# Editing a nanobody against the archaeal UPF0235 protein DRN28_04125

The target is the UPF0235 protein DRN28_04125, possibly a single domain of it.

Target sequence: MGRVEVVVKPSGKRSAVTGYDPWRGAFRVEVRAPPVKGRANSEVEEILAELLLVRRASVRVVGGATSRHKVVEVEGLSDEEISSRLKRACGEY

Starting nanobody, numbered sequentially along the chain: QVQLQESGGGLVQAGGSLRLSCAASGRTFGISAMGWFRQAPGKEREFVAAIHLFTGRTYDADSVKGRFAISRDNAKNTVYLQMNSLKPEDTAVYYCAAWTPLTIDFDPDNADYWGQGTQVTVSS

Computed backbone of the complex, before any changes:
Amino acid sequence: MGRVEVVVKPSGKRSAVTGYDPWRGAFRVEVRAPPVKGRANSEVEEILAELLLVRRASVRVVGGATSRHKVVEVEGLSDEEISSRLKRACGEY
Amino acid sequence: QVQLQESGGGLVQAGGSLRLSCAASGRTFGISAMGWFRQAPGKEREFVAAIHLFTGRTYDADSVKGRFAISRDNAKNTVYLQMNSLKPEDTAVYYCAAWTPLTIDFDPDNADYWGQGTQVTVSS
Repeated sequence: MGRVEVVVKPSGKRSAVTGYDPWRGAFRVEVRAPPVKGRANSEVEEILAELLLVRRASVRVVGGATSRHKVVEVEGLSDEEISSRLKRACGEY
Repeated sequence: QVQLQESGGGLVQAGGSLRLSCAASGRTFGISAMGWFRQAPGKEREFVAAIHLFTGRTYDADSVKGRFAISRDNAKNTVYLQMNSLKPEDTAVYYCAAWTPLTIDFDPDNADYWGQGTQVTVSS
């Protein structure tokens, strides 16, 4: 299992990865969901599963459940593979 | 700062094929996704297809699945919409759109750039 850090903007206008923050070592993610009762976490998991081309069930927020700074685990990918795939999908490498 | 220019529209018989192009020019380095919408007279704008430019992942509306295919040529900053087995219901103005963030919802209200549109008319 690999891990990736994200910084989440909840209650936004889109479901998207908006960039990478090299100082935080985290991807910026905007979600439409409000930051209540795990709804933002669910949308983060959905976005990452779609972009990483893995099953939705393979992606889980495991840290920062109530924080905008979150740790996400991905079954079947290493830390490096997660980061590489997301950076490539954003056109950053 | 980015201009999108559609081409390839026209009149075609039902069952025929047409290929649309959308060329992006200007400061295109920030665009991560491009796609197509269509709007028939008196109807709302409808999502047709989209592509993530760096991975090549494509998305199709159910109404065109199996008949239309979006593709890209990044060297030319161009996306294509191959339209096969055309029906009169496909008659619309087709608009190219582009998003700078890596979106998965392709919301037309969040598209950063739009083309002027190209008319596709499918005769019965």

All structures and effects on binding are computed rather than measured.

## Design 1: F54S

F54S is predicted to impair binding relative to the starting nanobody, which remains the current lead. Phe54, in the binder's CDR2 loop, rests against target Ala89, Cys90 and Gly91 at the end of a helix. The serine variant cannot be placed reliably on the target, but a small polar side chain presumably leaves that surface uncovered.

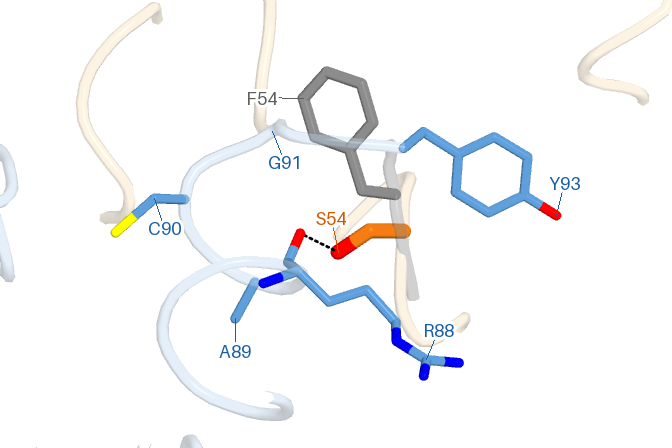
F54S beside target Ala89, Cys90 and Gly91, with the old side chain in gray, the new one in orange and target residues in blue. In every panel, a dashed line is a polar contact in that particular model; the text counts only contacts that most of the models share.

## Design 2: L102Y

L102Y brings a large predicted loss and is discarded. Leu102, in the binder's CDR3, makes a backbone-to-backbone hydrogen bond with target Val17, a strand residue, while its side chain lies against target Leu51, Ala89 and Cys90. No dependable structure emerges with tyrosine, whose rigid ring and hydroxyl may be too bulky and polar for this mostly nonpolar site.

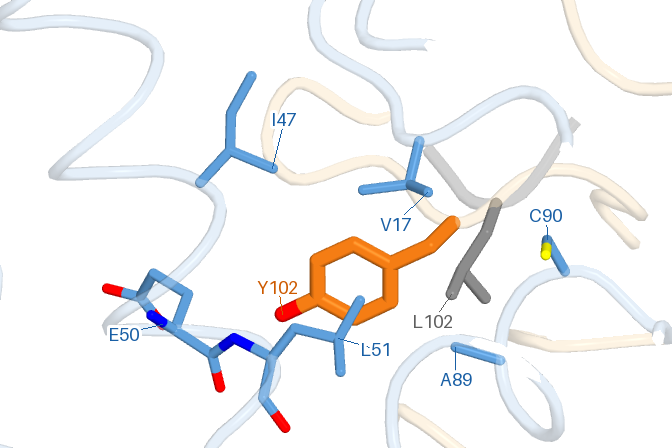
L102Y among target Val17, Leu51, Ala89 and Cys90.

## Design 3: F54Y, L102Y and D105Q

With F54Y, L102Y and D105Q together, predicted affinity falls steeply, and none is kept. Binder Asp105, in CDR3, hydrogen-bonds to the backbone of target Ser15 and forms a salt bridge with target Arg32, which neutral glutamine cannot reproduce. The new contacts are uncertain. Since L102Y causes a large predicted loss by itself, the result says little about Gln105 or the hydroxyl added at binder position 54.

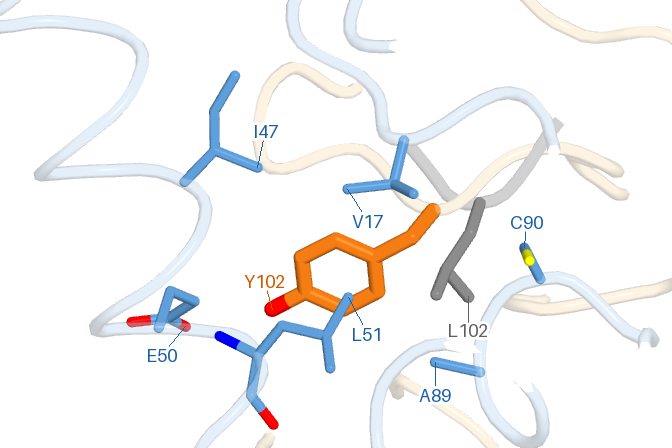
The L102Y edit of this design, near target Val17, Leu51, Ala89 and Cys90.

## Design 4: R57K

R57K leaves predicted affinity about the same. Arg57, in the binder's CDR2, forms a salt bridge with target Glu50, hydrogen-bonds to its backbone and touches target Leu53. Lysine preserves the salt bridge and the Leu53 contact, although the backbone bond disappears and binder Tyr59 loses its hold on Glu50. This suggests that the positive charge matters more than the exact hydrogen bonds. The current lead keeps arginine.

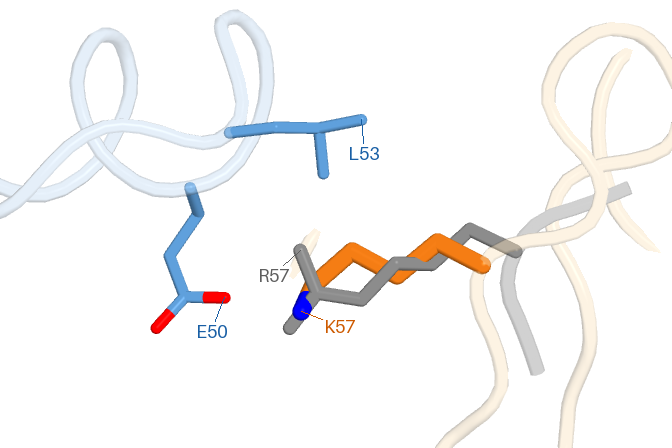
R57K next to target Glu50 and Leu53.

## Design 5: Y59N

By the model, Y59N makes the nanobody less likely to bind, so tyrosine stays. Binder Tyr59, in CDR2, both leans on target Glu50 and hydrogen-bonds to it. Asparagine can also donate a hydrogen bond but may be too short to reach, a possibility that the uncertain structure leaves open.

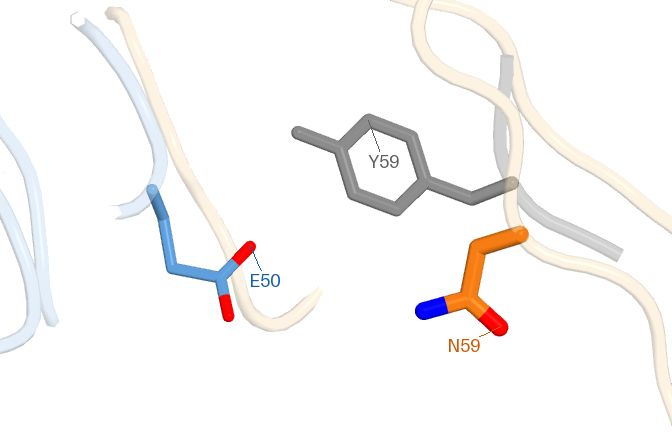
Y59N shown with target Glu50.

## Design 6: F54L

Predicted affinity decreases with F54L, and the edit is dropped. Leucine is nonpolar like binder Phe54, yet gives no trustworthy arrangement against target Ala89, Cys90 and Gly91. Taken with F54S, this suggests that the helix end favors a broad aromatic face and that hydrophobicity alone is insufficient.

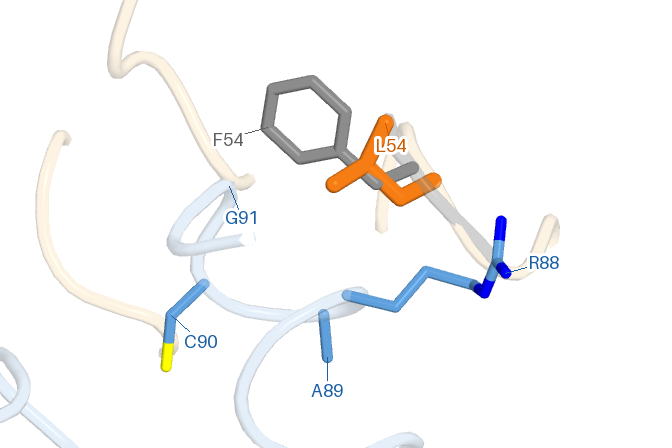
F54L alongside target Arg88, Ala89, Cys90 and Gly91.

## Design 7: H52V, P101I and I104K

H52V, P101I and I104K are together predicted to impair binding severely and are set aside. In the current lead, His52 of CDR2 only grazes target Leu51, and Pro101 of CDR3 contacts target Arg14 and Thr18. Binder Ile104 pairs its backbone with target Ser15 and nestles against Ile47, Glu50 and Leu51 of a target helix. Burying a lysine there could be costly, but the complex is poorly defined and no edit can be singled out.

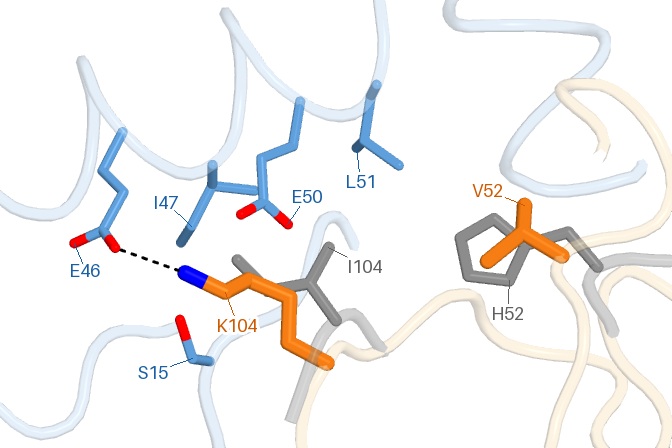
I104K and H52V with target Ser15, Ile47, Glu50 and Leu51.

## Design 8: L102Y, I104W and D107T

A large predicted loss follows L102Y, I104W and D107T, leaving the current lead unchanged. Two aliphatic CDR3 side chains become bulky aromatics, and binder Asp107 gives up the charge behind its salt bridge with target Arg32. The model finds no reliable placement. L102Y could account for the loss alone, so the cost of the other edits is unknown.

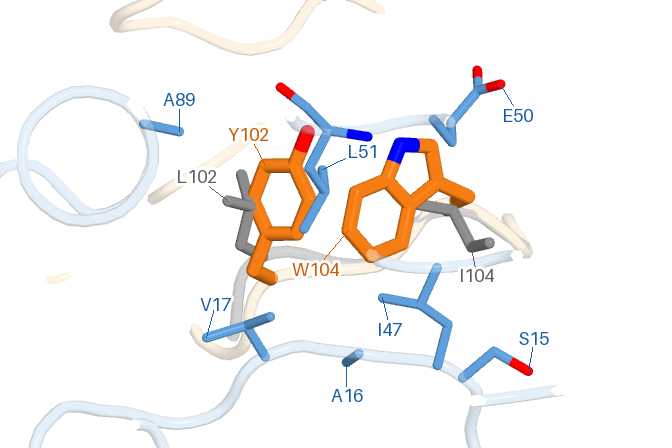
L102Y and I104W, with the variant laid onto the earlier design's pose, near target Ser15, Val17, Ile47 and Leu51.

## Design 9: P101V

P101V is predicted to improve binding, and this design becomes the current lead. Binder Val101 retains proline's contacts with target Arg14 and Thr18 and adds one with target Ala16. Its compact, branched side chain seems to cover the target strand more fully. Valine also favors an extended backbone, which may suit the neighboring strand pairing.

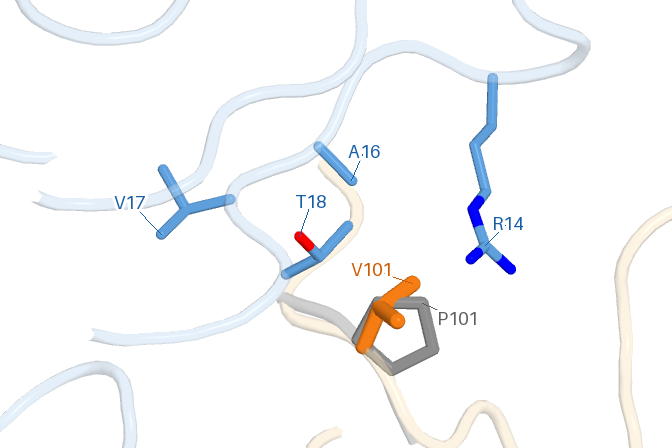
P101V against target Arg14, Ala16, Val17 and Thr18.

## Design 10: T55Q, L102V and N110E

Under T55Q, L102V and N110E, predicted affinity decreases sharply, and all three are abandoned. In the current lead, Thr55 of CDR2 touches target Ala89, Leu102 fills its nonpolar site, and Asn110 of CDR3 hydrogen-bonds to the backbone of target Lys13. The edits lengthen the first side chain, shorten the second and charge the third. Without a dependable structure, their effects cannot be separated.

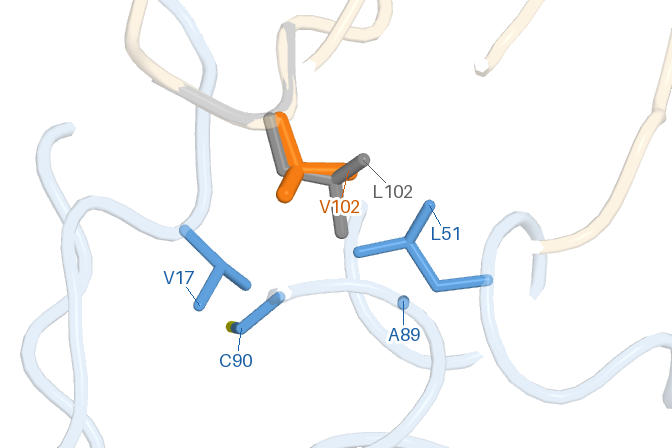
The L102V edit amid target Val17, Leu51, Ala89 and Cys90.

## Design 11: V101W

V101W makes the nanobody far less likely to bind, by the model, and valine is retained. Binder Val101 lies across target Arg14, Ala16 and Thr18. Where tryptophan would sit is unclear, but its large indole may prevent CDR3 from approaching the strand closely.

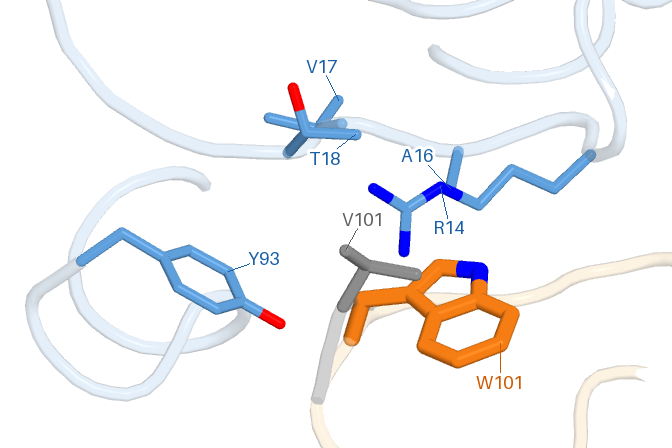
V101W near target Arg14, Ala16, Thr18 and Tyr93.

## Design 12: I104L

The edit I104L produces a large predicted loss and is not adopted. Binder Ile104 fits between Ser15 on the target strand and Ile47, Glu50 and Leu51 on the target helix, whereas the leucine variant has no well-defined fit. The two residues are isomers that differ in where they branch, so this site appears sensitive to shape as well as hydrophobicity.

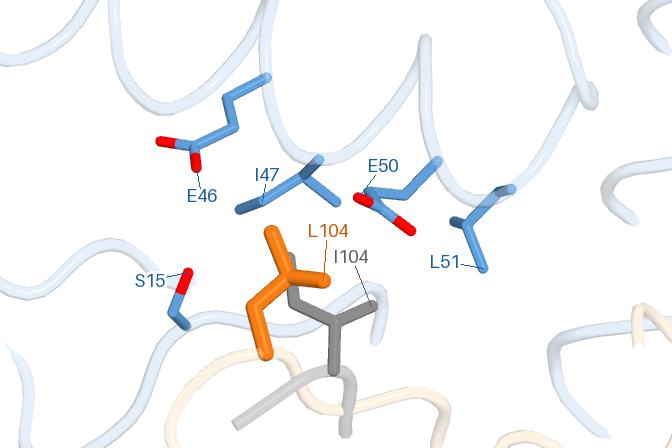
I104L with target Ser15, Glu46, Ile47, Glu50 and Leu51.

## Design 13: L102K

Predicted affinity falls heavily with L102K, so the current lead stands. Binder Leu102 contacts target Val17, Leu51, Ala89 and Cys90, none of which can offset a positive charge. The lysine's own contacts are undetermined, but stripping water from its amino group in these surroundings is probably unfavorable.

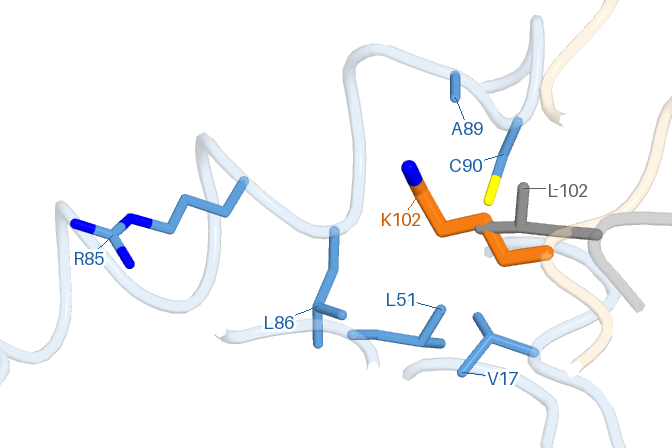
L102K among target Val17, Leu51, Arg85, Ala89 and Cys90.

## Design 14: T103R

T103R is predicted to impair binding greatly and goes no further. Thr103, in the binder's CDR3, merely brushes target Ser15 and Ala16, so lost contacts hardly explain the result. Repulsion from nearby target Lys13 and Arg14 is plausible, though the arginine variant is too poorly placed to show it.

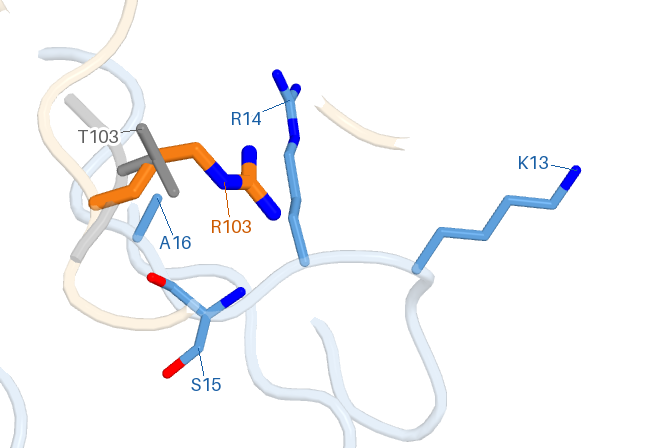
T103R beside target Lys13, Arg14, Ser15 and Ala16.

## Design 15: T103I

With T103I, predicted affinity rises sharply, and the edit joins P101V in the current lead. Where threonine made only glancing contact, binder Ile103 settles against target Arg14, and binder Asp112 gains a salt bridge with the same arginine. Isoleucine may support the hydrocarbon portion of Arg14 and so hold its charged tip near the aspartate.

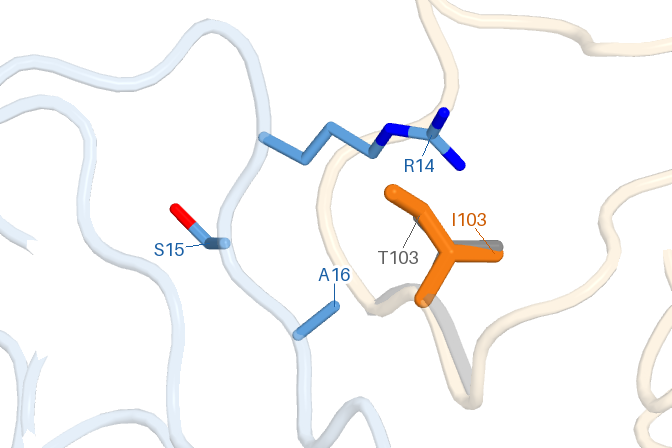
T103I beside target Arg14, Ser15 and Ala16.

## Design 16: R57K, Y59R and L102W

Combining R57K, Y59R and L102W gives a large predicted loss, and none is carried forward. Binder Lys57 and Arg59 both form salt bridges with target Glu50, but the earlier packing at these positions is gone. Binder Trp102 keeps the backbone bond to target Val17 and the contacts with target Val17, Leu51 and Ala89.

Elsewhere the interface shifts. Binder Phe54 trades target Cys90 for Arg88, binder Ile104 trades target Leu51 for Glu46, binder Thr55 leaves target Ala89, and binder Ile103 reaches target Ala16. The indole may be displacing its neighbors. R57K alone is roughly neutral in the earlier prediction, which points toward the other two edits without distinguishing them.

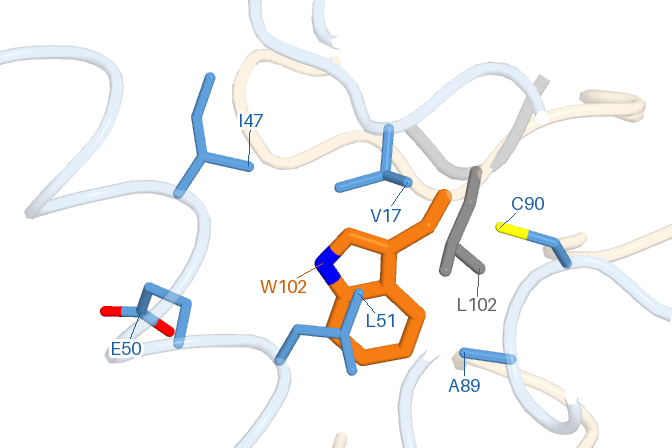
The L102W edit with target Val17, Ile47, Leu51 and Ala89.

## Design 17: A33S, T55N and L102G

Combining A33S, T55N and L102G increases predicted affinity, and all three enter the current lead. Binder Gly102 gives up leucine's packing but keeps the backbone bond to target Val17 and adds another to target Ala89. Binder Asn55 exchanges threonine's contact with target Ala89 for a hydrogen bond to the backbone of target Leu51 and a contact with target Leu53. Position 33, in the binder's CDR1, has no persistent target contact before or after.

Binder Ser32 now hydrogen-bonds to the backbone of target Ala89, binder Phe54 moves from target Cys90 and Gly91 to Leu51 and Arg88, and binder Arg57 loses its bond to the backbone of target Glu50. Removing the leucine side chain may let the helix end approach the nanobody's backbone, but the predicted gain belongs to the three edits jointly.

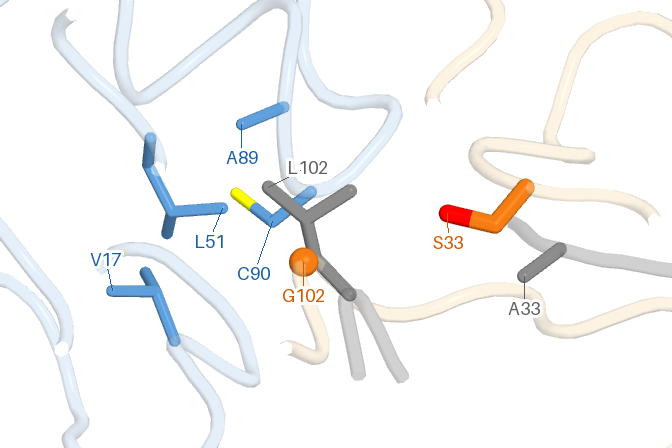
L102G and A33S with target Val17, Leu51, Ala89 and Cys90.

## The final design: A33S, T55N, P101V, L102G and T103I

Design 17 is the best overall, with a large predicted gain over the starting nanobody and a confidently modelled interface.

Final sequence: QVQLQESGGGLVQAGGSLRLSCAASGRTFGISSMGWFRQAPGKEREFVAAIHLFNGRTYDADSVKGRFAISRDNAKNTVYLQMNSLKPEDTAVYYCAAWTVGIIDFDPDNADYWGQGTQVTVSS

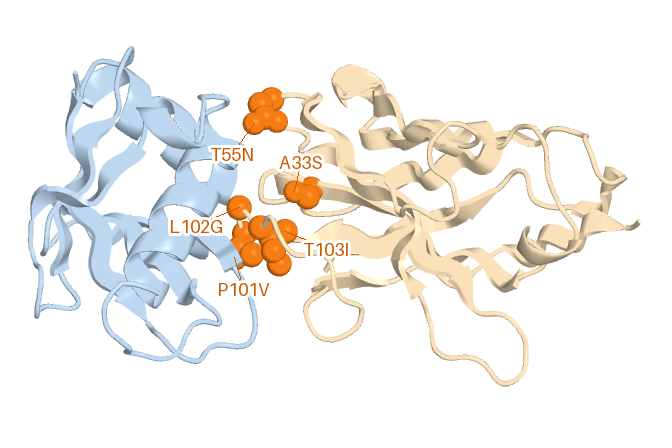
The whole final complex, with the target in pale blue, the binder in pale orange and the side chains that differ from the start as orange spheres.

## What this target wants from a binder

The predictions favor a CDR3 that runs along the target strand, with the backbones of binder residues 102 and 104 bonded to target Val17 and Ser15. Beta-branched, nonpolar side chains suit this stretch: binder Val101 over target Arg14, Ala16 and Thr18, binder Ile103 against target Arg14 and Ala16, and binder Ile104 against the target helix around Ile47 and Leu51. Binder position 102 accommodates leucine, while glycine does better when accompanied by Ser33 and Asn55.

Around this core, the favored binder keeps Phe54 against target Leu51, Arg88 and Ala89, and meets target Glu50 with Tyr59 and a positive residue at position 57. Binder Asp105 and Asp107 pair with target Arg32, although neither is tested alone.

The predictions disfavor tryptophan at binder position 101, tyrosine or lysine at 102, arginine at 103 and even leucine at 104, as well as the smaller, nonaromatic replacements tried for Phe54 and Tyr59. They point toward close backbone pairing and closely fitted nonpolar side chains in the center, with complementary charges at the edges.